Target, the cobalamin biosynthesis protein CbiX from a Planctomycetota bacterium: MLGILLVDHGSRRAEANAQLDDMAARVARLLPPGTPLATAHLDVCAPTIADGIAVLLARGCDELRVLLYFLSDGRHVREDIPGLVRAALAAHPQVRWSMGGALGPDDVLAQLMLARAGITPASSPP

Starting binder, a nanobody numbered sequentially along its chain: QVQLQESGGGLVQAGGSLRVSCAASGRTSGIKKMAWFRQAPGKEREFLAAMLSRDITYYGDSVRGRFTISRDYAKNSVDLQLDGLRPEDTAVYYCAADLLITYSTSESDYDYWGQGTQVTVSS

All structures and binding effects described here were computed, and none was measured.

## Trial 1

The binder received D55G/Y103I/S104P. In CDR2, D55 had formed a salt bridge with target R26 while lying near the like-charged D22. In CDR3, Y103 had rested against target A28 and R29 and shared a backbone hydrogen bond with G34, which S104 grazed. The predicted result was a large setback. No reliable pose emerged; proline may have distorted the neighboring backbone pairing.

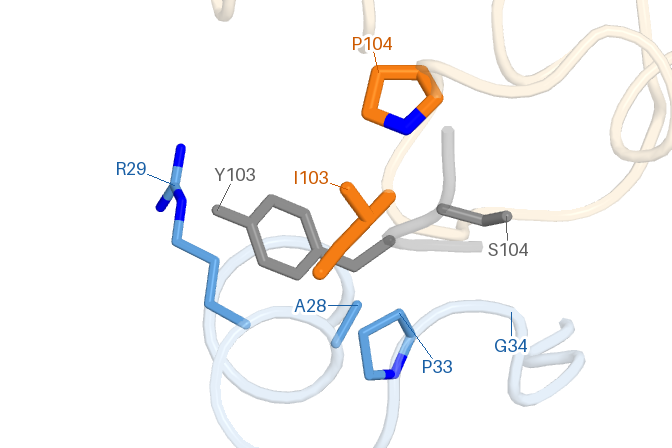
Y103I/S104P near target A28, R29 and G34, with old side chains gray, new ones orange and target residues blue. Each close-up shows one of several predicted models, with close polar atoms joined by dashes; the description keeps to bonds found in a majority of the models.

## Trial 2

L52W/I56H/L100I replaced three aliphatic binder residues. On the target, L52 had touched A25; I56 had covered A25, R26 and R29; and L100 had met P36, A38, V55 and R59. Predicted affinity was far below that of the starting design. The variant could not be placed confidently, perhaps because the new shapes fitted these surfaces poorly.

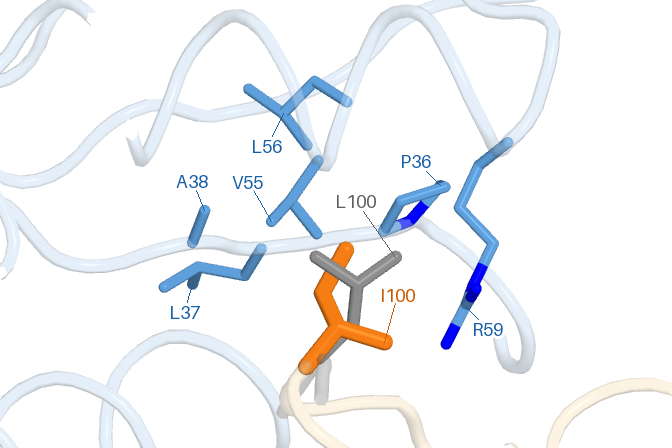
L100I beside target P36, A38, V55 and R59.

## Trial 3

L52E/I56E/I101Y changed three binder residues that contacted target A25. I101 had also touched target A24 and paired its backbone with L37. The edited binder was expected to bind much less strongly. Its pose was uncertain, and charge or added bulk plausibly suited this alanine patch badly.

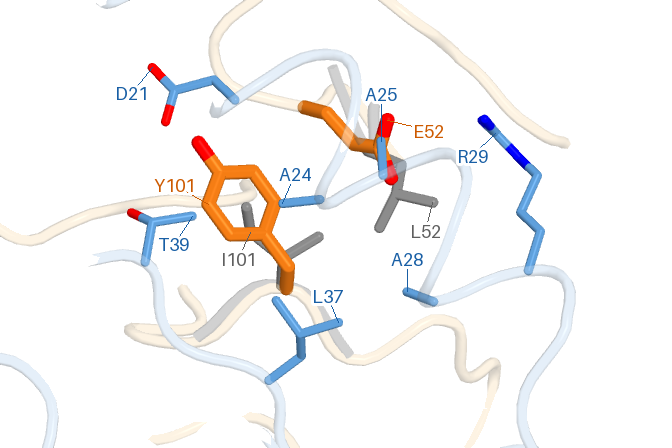
I101Y/L52E near target A24, A25 and L37.

## Trial 4

L100W/I101W/T102L enlarged three consecutive CDR3 residues. L100 had lain against target P36, A38, V55 and R59, I101 against A24 and A25, and T102 against G34. The model indicated a severe regression, without a dependable pose. Two adjacent tryptophans may have been too large to fit.

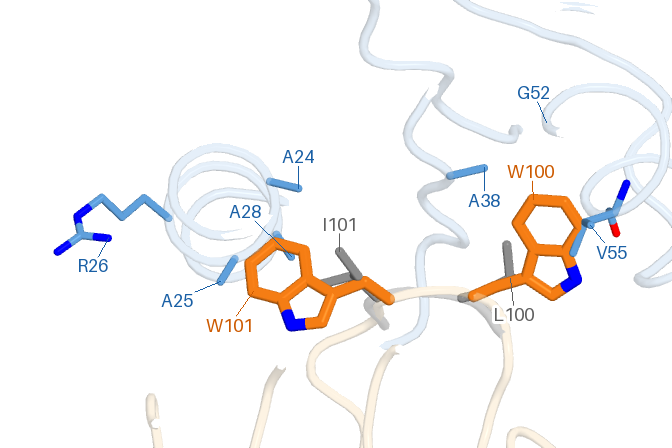
I101W/L100W, laid onto the earlier design's pose, near target A24, A25, A38 and V55.

## Trial 5

R54T/D55F/I56T rewrote part of CDR2. R54 had formed salt bridges with target E15 and D22, D55 had paired with R26, and I56 had covered A25, R26 and R29. Computed affinity was sharply reduced, and no credible complex was obtained. Removing charge pairs and nonpolar packing together probably left this loop little hold.

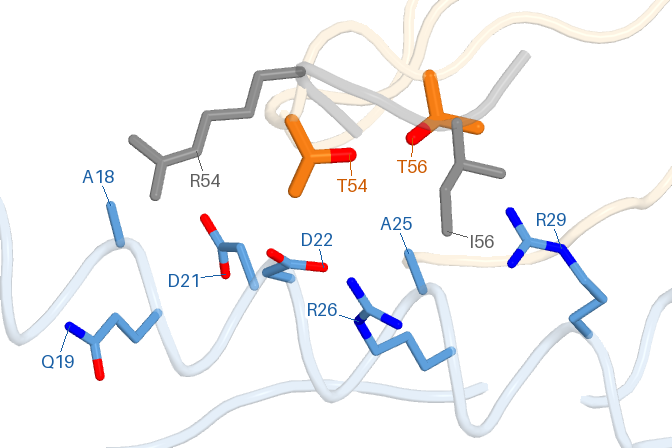
R54T/I56T near target D22, A25, R26 and R29.

## Trial 6

D55S/Y103R/D111L removed the binder's salt bridges from D55 to target R26 and from D111 to target R59, along with the tyrosine facing A28 and R29. No net effect on binding was predicted, and the starting design was retained.

Binder S55 and S53 hydrogen-bonded to target D22. R103 kept the packing, reached the backbone of target A28 and L31, and paired its own backbone with P33. L111 made no lasting contact, and binder R54 lost both salt bridges. Gains and losses may have canceled.

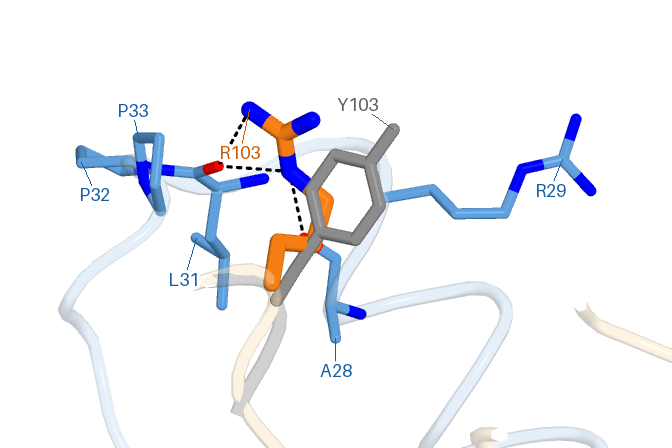
Y103R beside target A28, R29, L31 and P33.

## Trial 7

L52T/D98V/T102N altered the binder's contacts with target A25, R59 and G34, respectively. The computed outcome was a major setback, with no trustworthy pose. Loss of the D98 salt bridge to target R59 was one possible cause, though it was not tested alone.

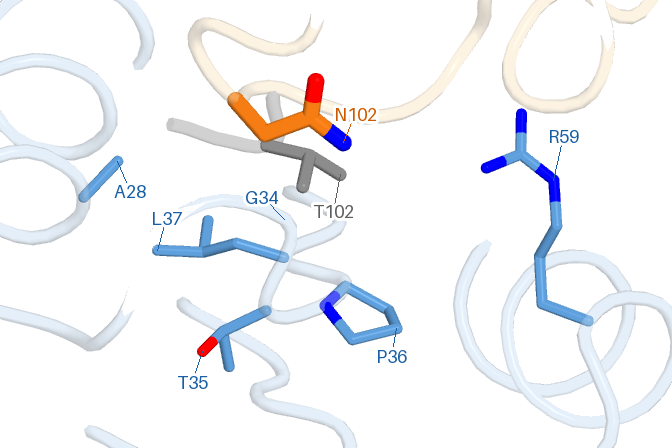
T102N near target G34 and P36.

## Trial 8

I56F/D98T/L100F put aromatic rings at the binder positions facing target A25 and V55, and replaced the aspartate paired with target R59. Modelled affinity was much lower, and the binder's placement was unresolved. Crowding by the rings, the missing charge, or both could have been responsible.

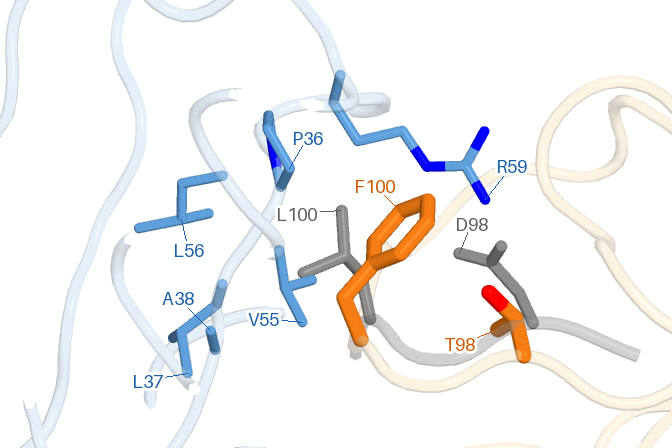
L100F/D98T near target A38, V55 and R59.

## Trial 9

I56E alone replaced the binder isoleucine lying across target A25, R26 and R29. The variant was predicted to bind far more weakly and gave no convincing pose. Although two arginines were available to pair with glutamate, this site apparently needed nonpolar packing against the alanine and the arginines' hydrocarbon stems.

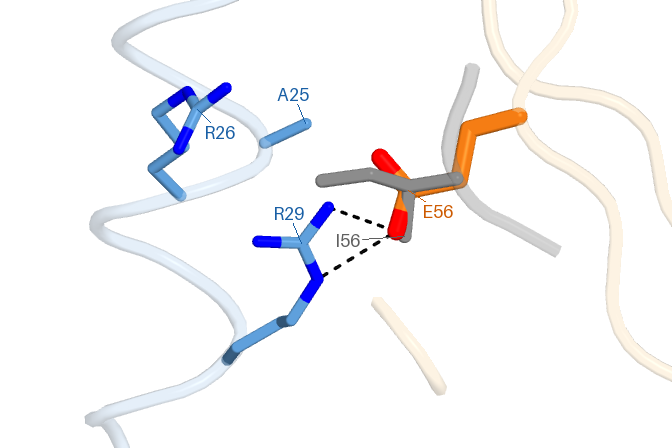
I56E beside target A25, R26 and R29.

## Trial 10

The binder received D55T/T102I/E107A. D55 had sat between target D22 and R26, T102 had touched G34, and E107 had no stable contact. The prediction was an improvement, making this the best design so far.

Binder T55 and S53 hydrogen-bonded to target D22, I102 reached P36 as well as G34, and A107 remained unengaged. Binder R54 lost its bridge to D22, and L100 its contact with P36. Relief of like-charge repulsion and added nonpolar packing were plausible, but inseparable, contributions.

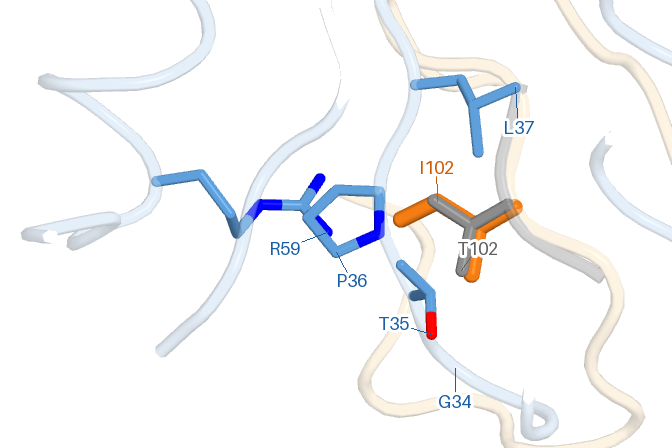
T102I beside target G34 and P36.

## Trial 11

K32Y/T55S/I56L was applied to that design. K32, in CDR1, had formed a salt bridge with target D21 and a hydrogen bond with T39; T55 had bonded to D22; and I56 had covered A25, R26 and R29. Predicted affinity was reduced.

Y32 held no persistent contact, S55 only brushed target D22 and R26, and L56 no longer reached R29. Any of these losses could have mattered.

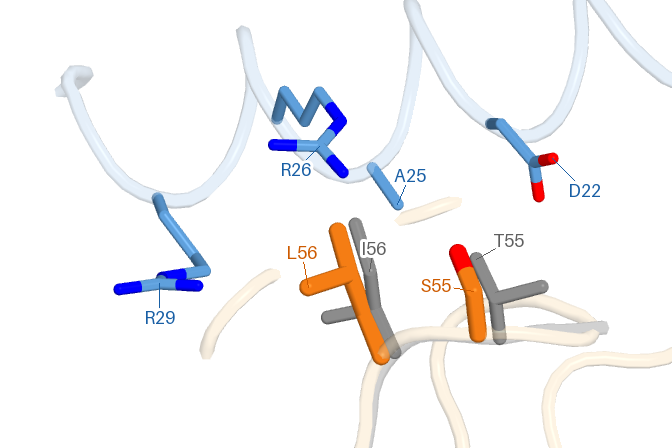
I56L/T55S near target D22, A25, R26 and R29.

## Trial 12

D98L/L100I/S104R changed CDR3. D98 had paired with target R59, L100 had contacted A38, V55, L56 and R59, and S104 had grazed G34. Substantial impairment of binding was predicted.

L98 scarcely met target R59, I100 exchanged A38 and L56 for P36, and R104 found no partner. Binder D109 gained a backbone hydrogen bond to R59, but Y103 lost its bond to G34. The missing salt bridge and shifted packing probably loosened the loop.

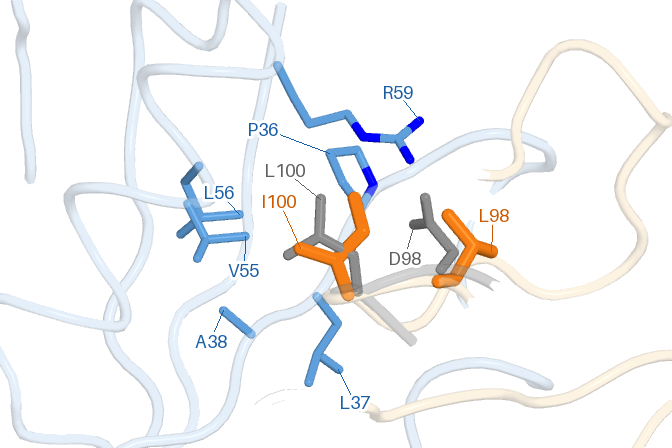
L100I/D98L near target A38, V55, L56 and R59.

## Trial 13

D111L alone replaced the second binder aspartate paired with target R59. The computed result was an improvement, and the substitution was carried forward.

L111 had no steady target contact, while binder L100 gained packing against target L37. The salt bridge thus appeared dispensable with D98 present, although the contacts did not clearly explain the gain.

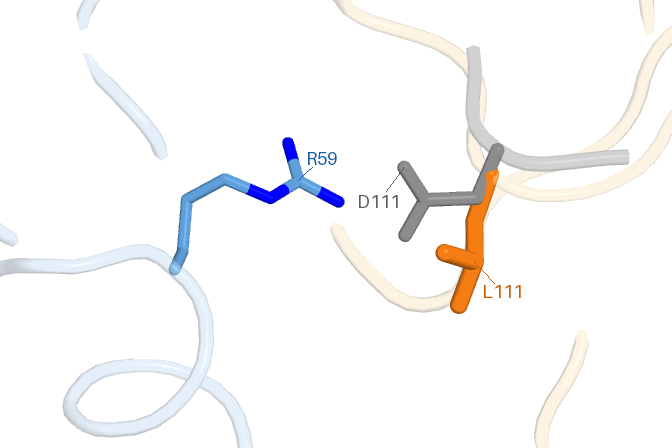
D111L near target R59.

## Trial 14

K33M/T105S/D109I changed peripheral binder positions. K33 and T105 had no lasting target contacts, and D109 had only skimmed target G34 and R59. Predicted affinity was higher, and the variant became the best design so far.

M33 and S105 stayed clear of the target, while I109 made a backbone hydrogen bond to R59. Aspartate had made such a bond in trial 12, so any benefit from isoleucine may have been indirect, and none was isolated.

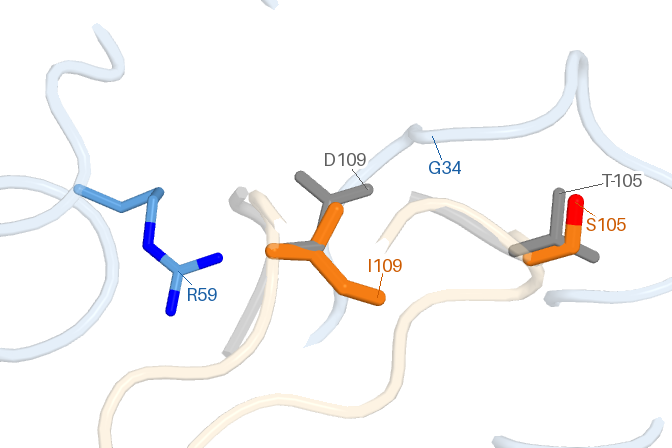
D109I/T105S near target G34 and R59.

## Trial 15

I56Y/Y103L/S104D replaced the binder residues flanking target R29, with I56 also touching A25 and R26 and Y103 touching A28, plus the serine grazing G34. The variant was expected to bind much less strongly than the best design so far.

Y56 lost target R26, L103 preserved the tyrosine's contacts, and D104 lay against G34. These modest changes did not account for so large a decline.

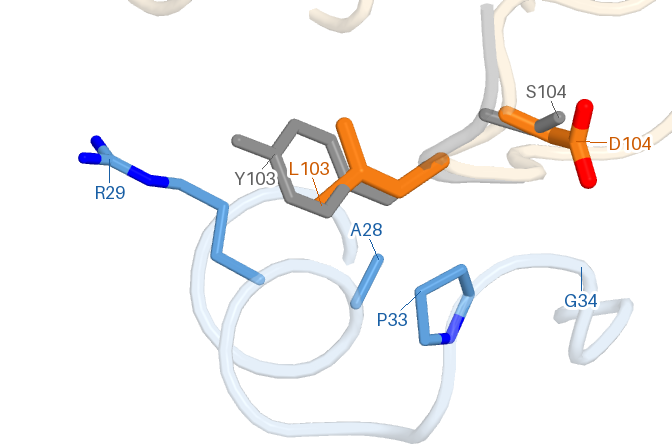
Y103L/S104D near target A28, R29 and G34.

## Trial 16

K32P/L99I/I109S altered the binder lysine bonded to target D21 and T39, the leucine brushing V55, and the isoleucine whose backbone bonded to R59. The model indicated a marked regression.

P32 lost both interactions and S109 barely reached target R59, although binder I99 now packed against V55 and L111 against R59. The new packing seemingly failed to offset the lost polar contacts.

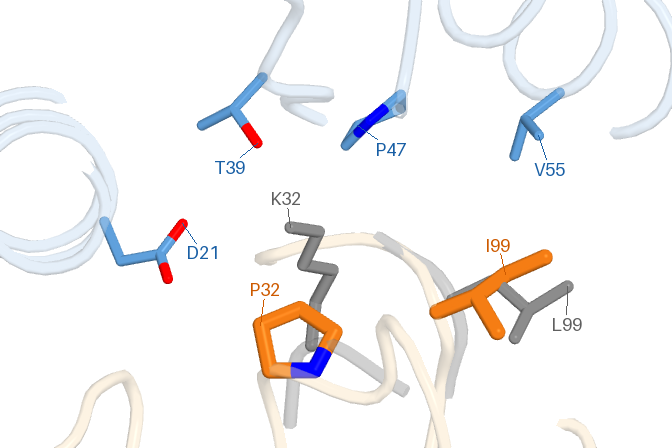
K32P/L99I near target D21, T39 and V55.

## Final design and target preferences

The best design overall came from trial 14 and carried K33M/D55T/T102I/T105S/E107A/D109I/D111L. It had a confidently modelled interface and was predicted to bind far better than the starting nanobody.

Final sequence: QVQLQESGGGLVQAGGSLRVSCAASGRTSGIKMMAWFRQAPGKEREFLAAMLSRTITYYGDSVRGRFTISRDYAKNSVDLQLDGLRPEDTAVYYCAADLLIIYSSSASIYLYWGQGTQVTVSS

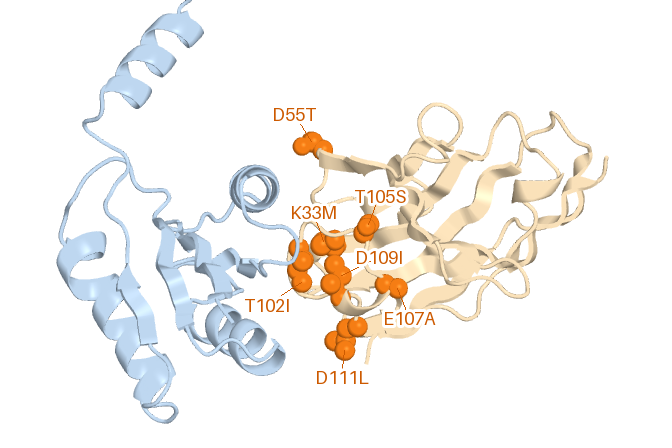
The final complex, with the target pale blue, the binder pale orange and side chains differing from the start as orange spheres.

The predictions favored an aliphatic core: binder L52, I56 and I101 around target A25, L100 against L37, A38, V55 and L56, and I102 over G34 and P36. Backbone hydrogen bonds from binder I101 to target L37 and from Y103 to G34 held CDR3 in place, while position 103 needed enough length to cover A28 and R29.

Around this core, the favored arrangement had a lysine at binder position 32 for target D21 and T39, small hydroxyl side chains at 53 and 55 for D22, and an aspartate at 98 for R59. A second acid at 111 was better replaced by leucine.

The clearest change to avoid was glutamate at binder position 56. Variants that placed aromatic rings at 52, 56, 100 or 101, or removed K32 or D98, also consistently lost predicted affinity, although each carried other substitutions.